Scientist: The target is a Colicin D immunity protein domain-containing protein from Denitrovibrio: MDVFDKMLKEAIRAARDEDLPDSVLEQIKYIYDNKTKFTDISLIDELVERLEDYEPFADVGCGNESYSTADVKRAVENILSR

The starting antibody Fv, numbered sequentially along each chain, is: VH: QVQLQESGPGLVKPSETLSLTCTVSGGSVSSSNYEWGWIRQPPGKGLEWIGSIYGGRLTDYNPSLKSRVTISVDTSKNQFSLKMNSMTAADTAVYYCARRDLRVVIDSGGKPKQKSDYWGQGTLVTVSS VL: QSALTQPPSVSGAPGQRVAISCTGSSANSRRGHKVHWYQQLPRTAPKLLIYGADRRPSGVPDRFSGSQSGTSASLVITGLQPEDEADYFCQSYDDSLSALVFGTGTKVTVL

The two are predicted to dock like this:
């Protein structure tokens, strides 16, 4: 499974089960549909990691290894700004 | 209103391939707002997710079944289908197709309005010689 | 192995409160993915009853409520009614199986 397939799979799971915002899911679909424009794979890997451990209201305290909605949005913005 | 209807044989011989089709009306099978899935239930037992397809883009299968399962879409007929190879008696079950909503719609009171799913009525598939 | 364990049955008289547990093992989830609940009336397809641990779709009566803490979730039915006699399944994602999984199922009997 390539990294863009994994990205989309995890985004769909997050939307279905963890209330990932519609606007974020639409941006991730855009990245998937235009993957030839997004050549920095390290940024895609980072988004996948954050989606895998996504909790919309994650506590950023010590020992918390989950990612909030804001964390996912920043990873998406980093991809789109390049 | 969206409706889903399973169709296919009710009887399959051991080692043969099951082929089922889900016909979708009142909506588009290619919509990326939905997960289009197959779920089965052995008589008197629990539910098992077989796999799903997301807007015609990506398939995701239960790893325990992945080696013998294929889900595909026919957009011209507004259908999605299940093929399952090497059927055995353990595969006897009611097979459901389902559409699950991927989005959260917030009502005017600030509460989630609905994440609804739609399921077909189910079709019994018996694996017997 | 099922990742989500439920009691096989619970019962109550009309008007009573019943609760159904749904328990994952620590091996099945890092942080306990959100649990959803399905109602299956006799000889019908399952129907989504609760999603995202505690949210009701339109049309589901408010006597149904859900809660979740970690890998343990609960469905509560207050004011039990004869039409609530059904099978109830929890559903979540299991990281170790890489799959959507359903609970073992609970039959609710109205006395």

Colleague: All structures and binding effects here are computed predictions, not measurements.

Scientist: What does light-chain G32S/L100I do?

Colleague: It is predicted to be beneficial. In CDR-L3, isoleucine rests against target R16 as leucine did, while position 32 makes no lasting contact either way. The contacts don't explain the gain, but both edits carry forward.

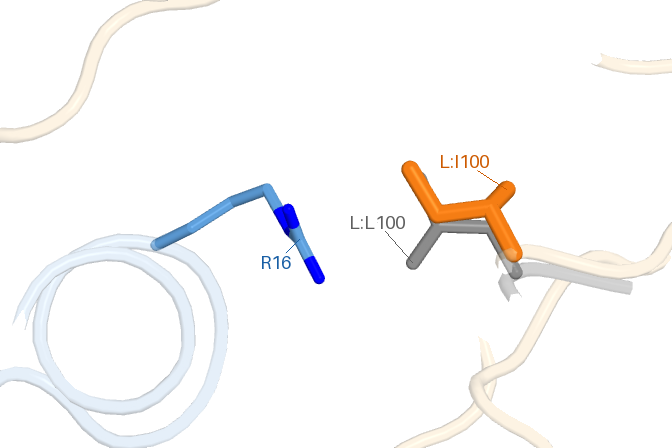
Light-chain L100I beside target R16, with the old side chain gray, the new one orange and the target blue. Throughout, dashed lines are the polar contacts of just the one model drawn; the text goes by what most predictions agree on, which may be fewer bonds.

Scientist: And heavy-chain Y54V/L102G?

Colleague: That is a much poorer predicted binder. Valine still touches target I12, but glycine trades leucine's packing against target I12 and R16 for a backbone hydrogen bond to R16. Light-chain Y93 and I100 also lose their contacts. Shrinking both side chains probably leaves the interface underfilled.

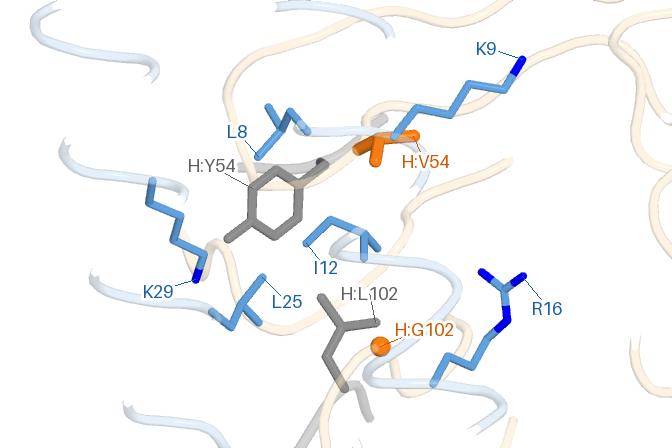
Heavy-chain Y54V/L102G with target residues including I12, R16 and K29.

Scientist: What about heavy-chain R103P with light-chain R31Y?

Colleague: The prediction is strongly deleterious, with no reliable placement on the target. Heavy-chain R103 had formed a salt bridge with target D22, and light-chain R31 with target E18 and E55. Removing positive charge opposite these acids may be the cause.

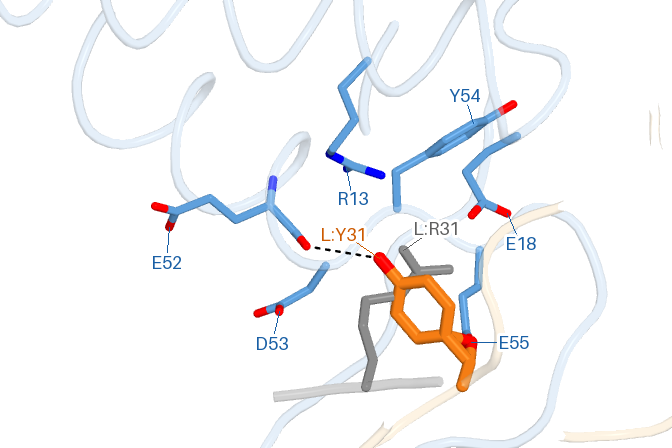
Light-chain R31Y near target R13, E18 and E55.

Scientist: How does heavy-chain E35R fare with light-chain R55K/S98T/I100T?

Colleague: Far worse in prediction, and the binding arrangement becomes uncertain. Heavy-chain E35 had paired with target R16, so arginine there plausibly repels it. The light-chain edits also alter residues facing target D19, K9 and R16, so blame can't be assigned.

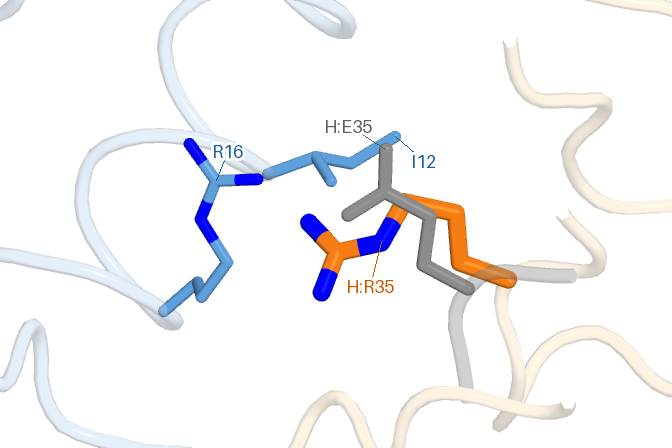
Heavy-chain E35R near target I12 and R16.

Scientist: What happens with heavy-chain S32R/L102M?

Colleague: Predicted binding weakens. Arginine gains a salt bridge to target D33 but gives up serine's packing on target K29. Methionine keeps target I12 and loses R16, suggesting that it fills leucine's place less well.

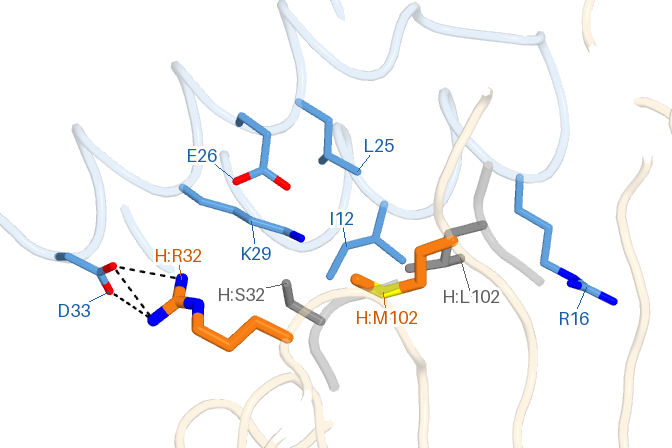
Heavy-chain S32R/L102M with target I12, R16, K29 and D33.

Scientist: And heavy-chain R100K/I106Y?

Colleague: This is a better predicted binder and becomes the best design so far. In CDR-H3, R100 pressed its positive charge close to target R16. Lysine only grazes that residue, which may ease repulsion. Y106 makes no stable contact, though an indirect contribution remains possible.

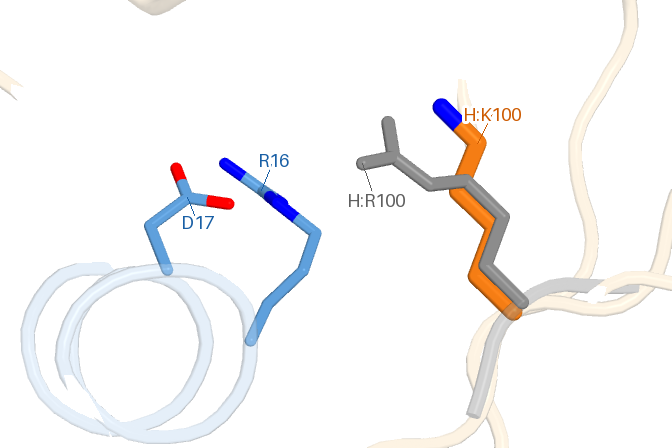
Heavy-chain R100K beside target R16 and D17.

Scientist: What of heavy-chain D60E with light-chain R30L?

Colleague: Together they are predicted to be highly deleterious. Glutamate lies against target K9 as aspartate did, and light-chain position 30 has no persistent contact before or after. The contacts leave this loss unexplained.

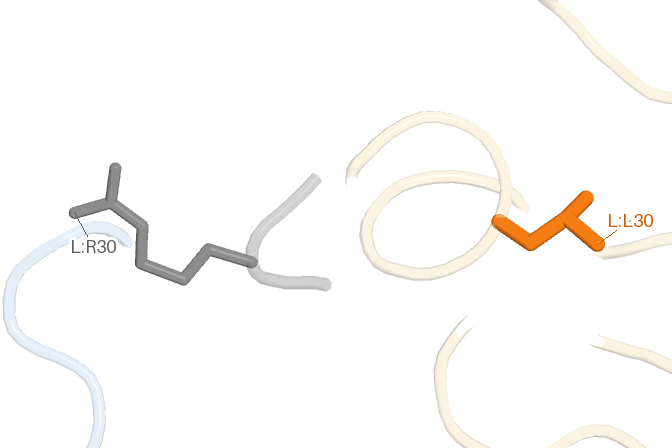
Light-chain R30L, with the old binder laid onto the new pose and no target residue close enough to draw.

Scientist: How about heavy-chain T59R/D60P/L102M with light-chain K34L?

Colleague: A far poorer predicted binder, with no trustworthy docking. Heavy-chain T59 and D60 had engaged target K9, heavy-chain L102 covered target I12 and R16, and light-chain K34 met target E18. Proline could distort CDR-H2, but too much changes to single it out.

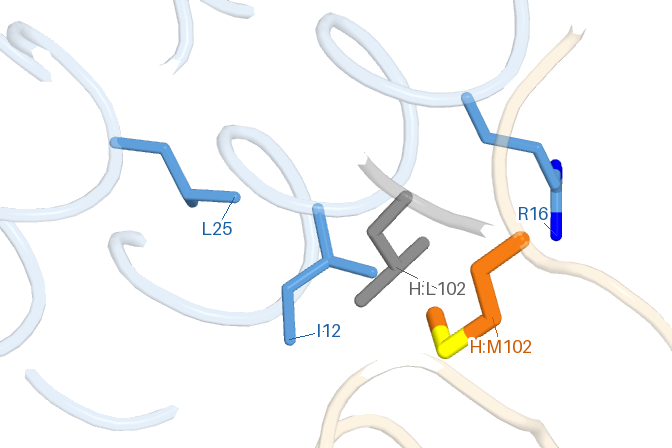
Heavy-chain L102M near target I12, R16 and L25.

Scientist: And heavy-chain N33Q/L58R/V104T with light-chain R31M?

Colleague: Predicted binding falls sharply, and the antibody shifts. Heavy-chain R58 reaches target D33 but abandons leucine's packing on target D5 and K9. Heavy-chain Q33 loses a faint touch on target K29, and T104 a backbone hydrogen bond to target D22. Light-chain M31 forfeits a salt bridge, by now with target D53. These losses seem to outweigh the new contacts.

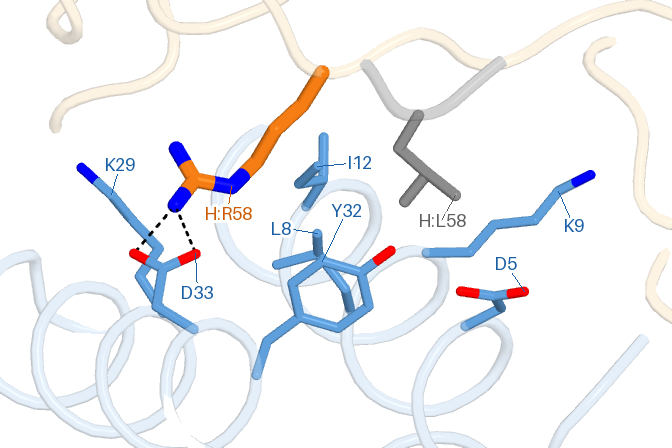
Heavy-chain L58R with target residues including D5, L8, K9 and D33.

Scientist: What does heavy-chain D60N/L102G give?

Colleague: A strongly deleterious prediction. Asparagine hydrogen-bonds to target K9 but lacks a complementary charge, and glycine merely brushes target I12 and R16. Lost hydrophobic packing is a plausible cause, though glycine is again paired with another edit.

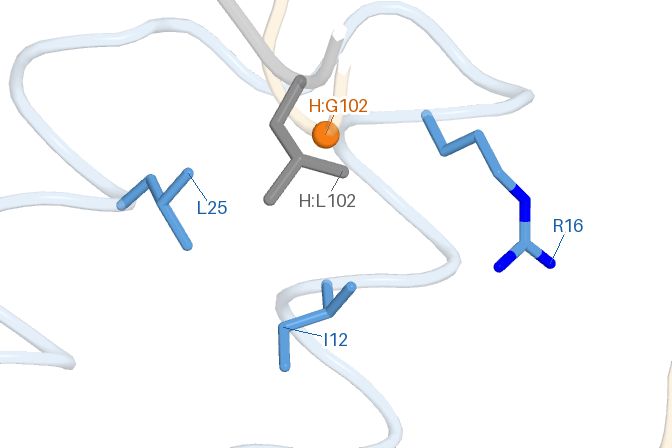
Heavy-chain L102G near target I12, R16 and L25.

Scientist: And light-chain S29I/K34R/P57L?

Colleague: These are predicted to be beneficial, and all carry forward. In CDR-L1, R34 keeps lysine's contacts with target E18 and adds a salt bridge, perhaps through its longer reach. Neighboring light-chain S32 gains hydrogen bonds to target R13 and D53. Neither I29 nor L57 engages the target consistently.

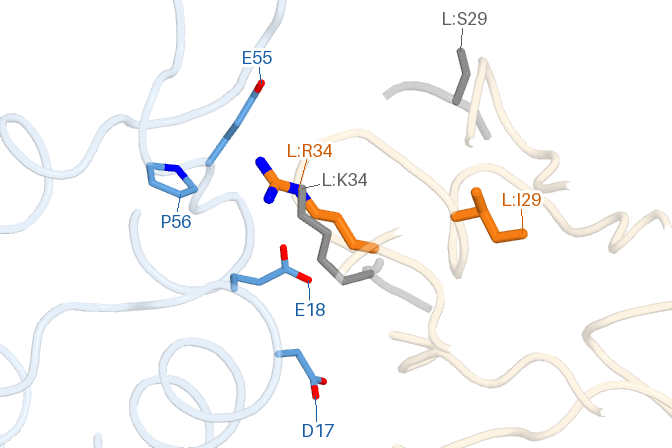
Light-chain K34R and S29I with target D17, E18, E55 and P56.

Scientist: What about light-chain H33Y/Y51V?

Colleague: The result is a poorer predicted binder. Y33 settles against target R13, which histidine only skimmed. But framework Y51 had hydrogen-bonded to target R16 and D19 and lain against D17, and valine keeps none of this. That probably costs more than Y33 adds.

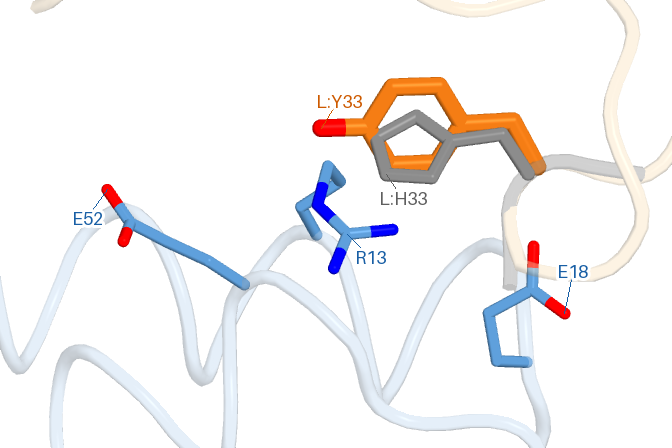
Light-chain H33Y near target R13, E18 and E52.

Scientist: How does heavy-chain L102P/V104D do with light-chain R55G/S98D?

Colleague: It is predicted to be about neutral, so the best design so far stands. Heavy-chain P102 preserves packing on target I12 and R16 and adds A15. Heavy-chain D104 makes a backbone hydrogen bond to target D22 but brings like charges together. Light-chain G55 loses the salt bridge to target D19, while D98 gains one to target K9. Gains and losses may cancel.

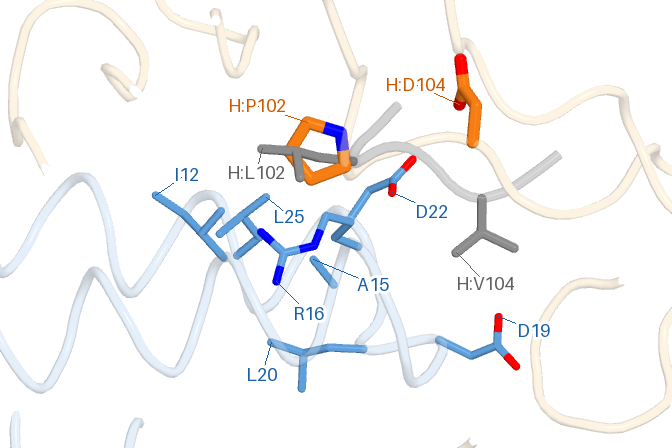
Heavy-chain L102P/V104D with target residues including I12, A15, R16 and D22.

Scientist: And heavy-chain S31D/G55N/V105Y/S116E?

Colleague: A better predicted binder, so these edits are kept. None of the positions holds a lasting target contact, before or after. Heavy-chain T59 and V104 regain backbone hydrogen bonds to target K9 and D22, while other bonds disappear. The effect may be indirect, and the contacts don't settle it.

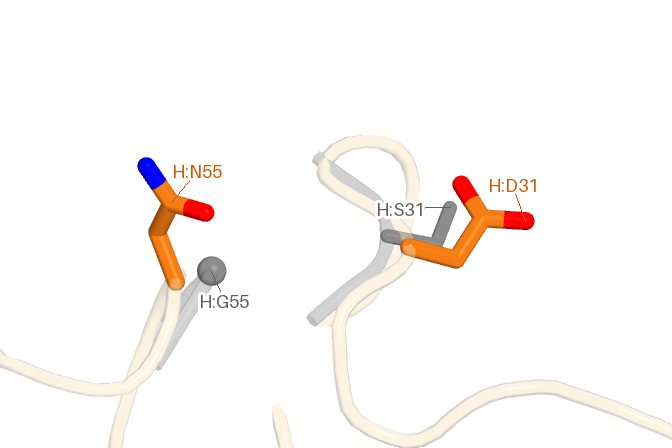
Heavy-chain S31D and G55N, with no target residue close enough to draw.

Scientist: What does light-chain R34Y/I100T do?

Colleague: It is predicted to be deleterious. Tyrosine lies against target E18 and P56 but loses arginine's salt bridge and backbone hydrogen bond to E18. Threonine hardly reaches target R16, which isoleucine covered. Either loss could matter.

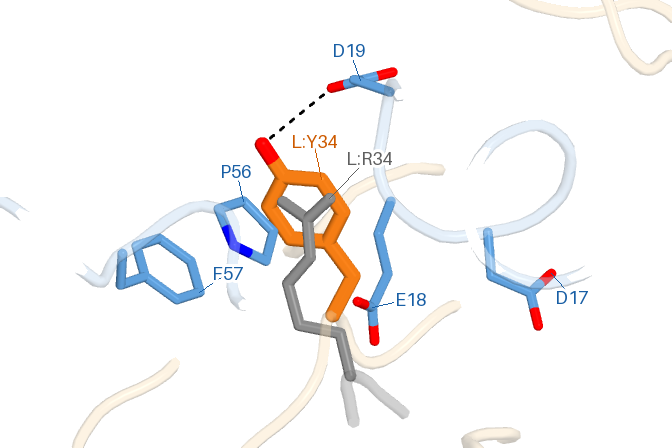
Light-chain R34Y with target residues including E18 and P56.

Scientist: Which design comes out best overall?

Colleague: The variant carrying heavy-chain S31D/G55N/R100K/V105Y/I106Y/S116E and light-chain S29I/G32S/K34R/P57L/L100I. It is a far better predicted binder than the start, with a confidently modelled interface: VH: QVQLQESGPGLVKPSETLSLTCTVSGGSVSDSNYEWGWIRQPPGKGLEWIGSIYNGRLTDYNPSLKSRVTISVDTSKNQFSLKMNSMTAADTAVYYCARKDLRVYYDSGGKPKQKEDYWGQGTLVTVSS VL: QSALTQPPSVSGAPGQRVAISCTGSSANIRRSHRVHWYQQLPRTAPKLLIYGADRRLSGVPDRFSGSQSGTSASLVITGLQPEDEADYFCQSYDDSLSAIVFGTGTKVTVL

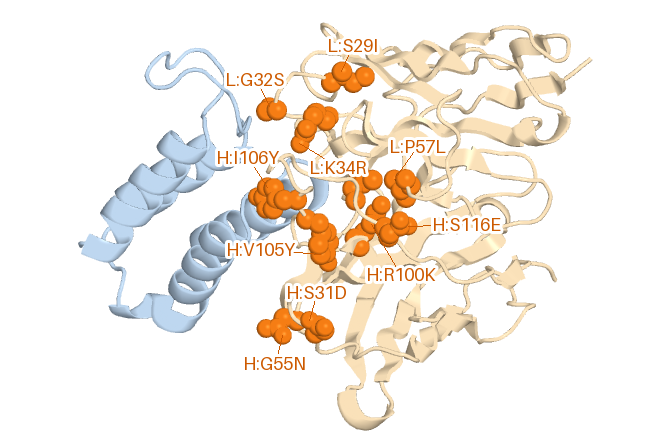
The final complex, with the target pale blue, the binder pale orange and side chains that differ from the start as orange spheres.

Scientist: So what does this target want from a binder?

Colleague: Edits always came in groups, so individual preferences are inferences. The predictions favor hydrophobic cover over the target helix bearing L8, I12 and R16, supplied by heavy-chain Y54, L58 and L102 and light-chain I100. Proline appears tolerable at heavy-chain 102, whereas glycine and methionine occur only in poorer variants.

Around target R16, they favor an acid at heavy-chain 35 and lysine over arginine at heavy-chain 100. Beside target K9, aspartate at heavy-chain 60 looks best left alone.

Toward the target's acidic loops, they favor arginine at light-chain 34 for E18, arginines at light-chain 30 and 31 near D53 and E55, and tyrosine at light-chain 51 along R16 and D17. The salt bridge from light-chain R55 to target D19 seems more expendable.

They disfavor crowding target R16 with positive charge, stripping positive charge from CDR-L1, and giving up established packing for a new salt bridge to target D33.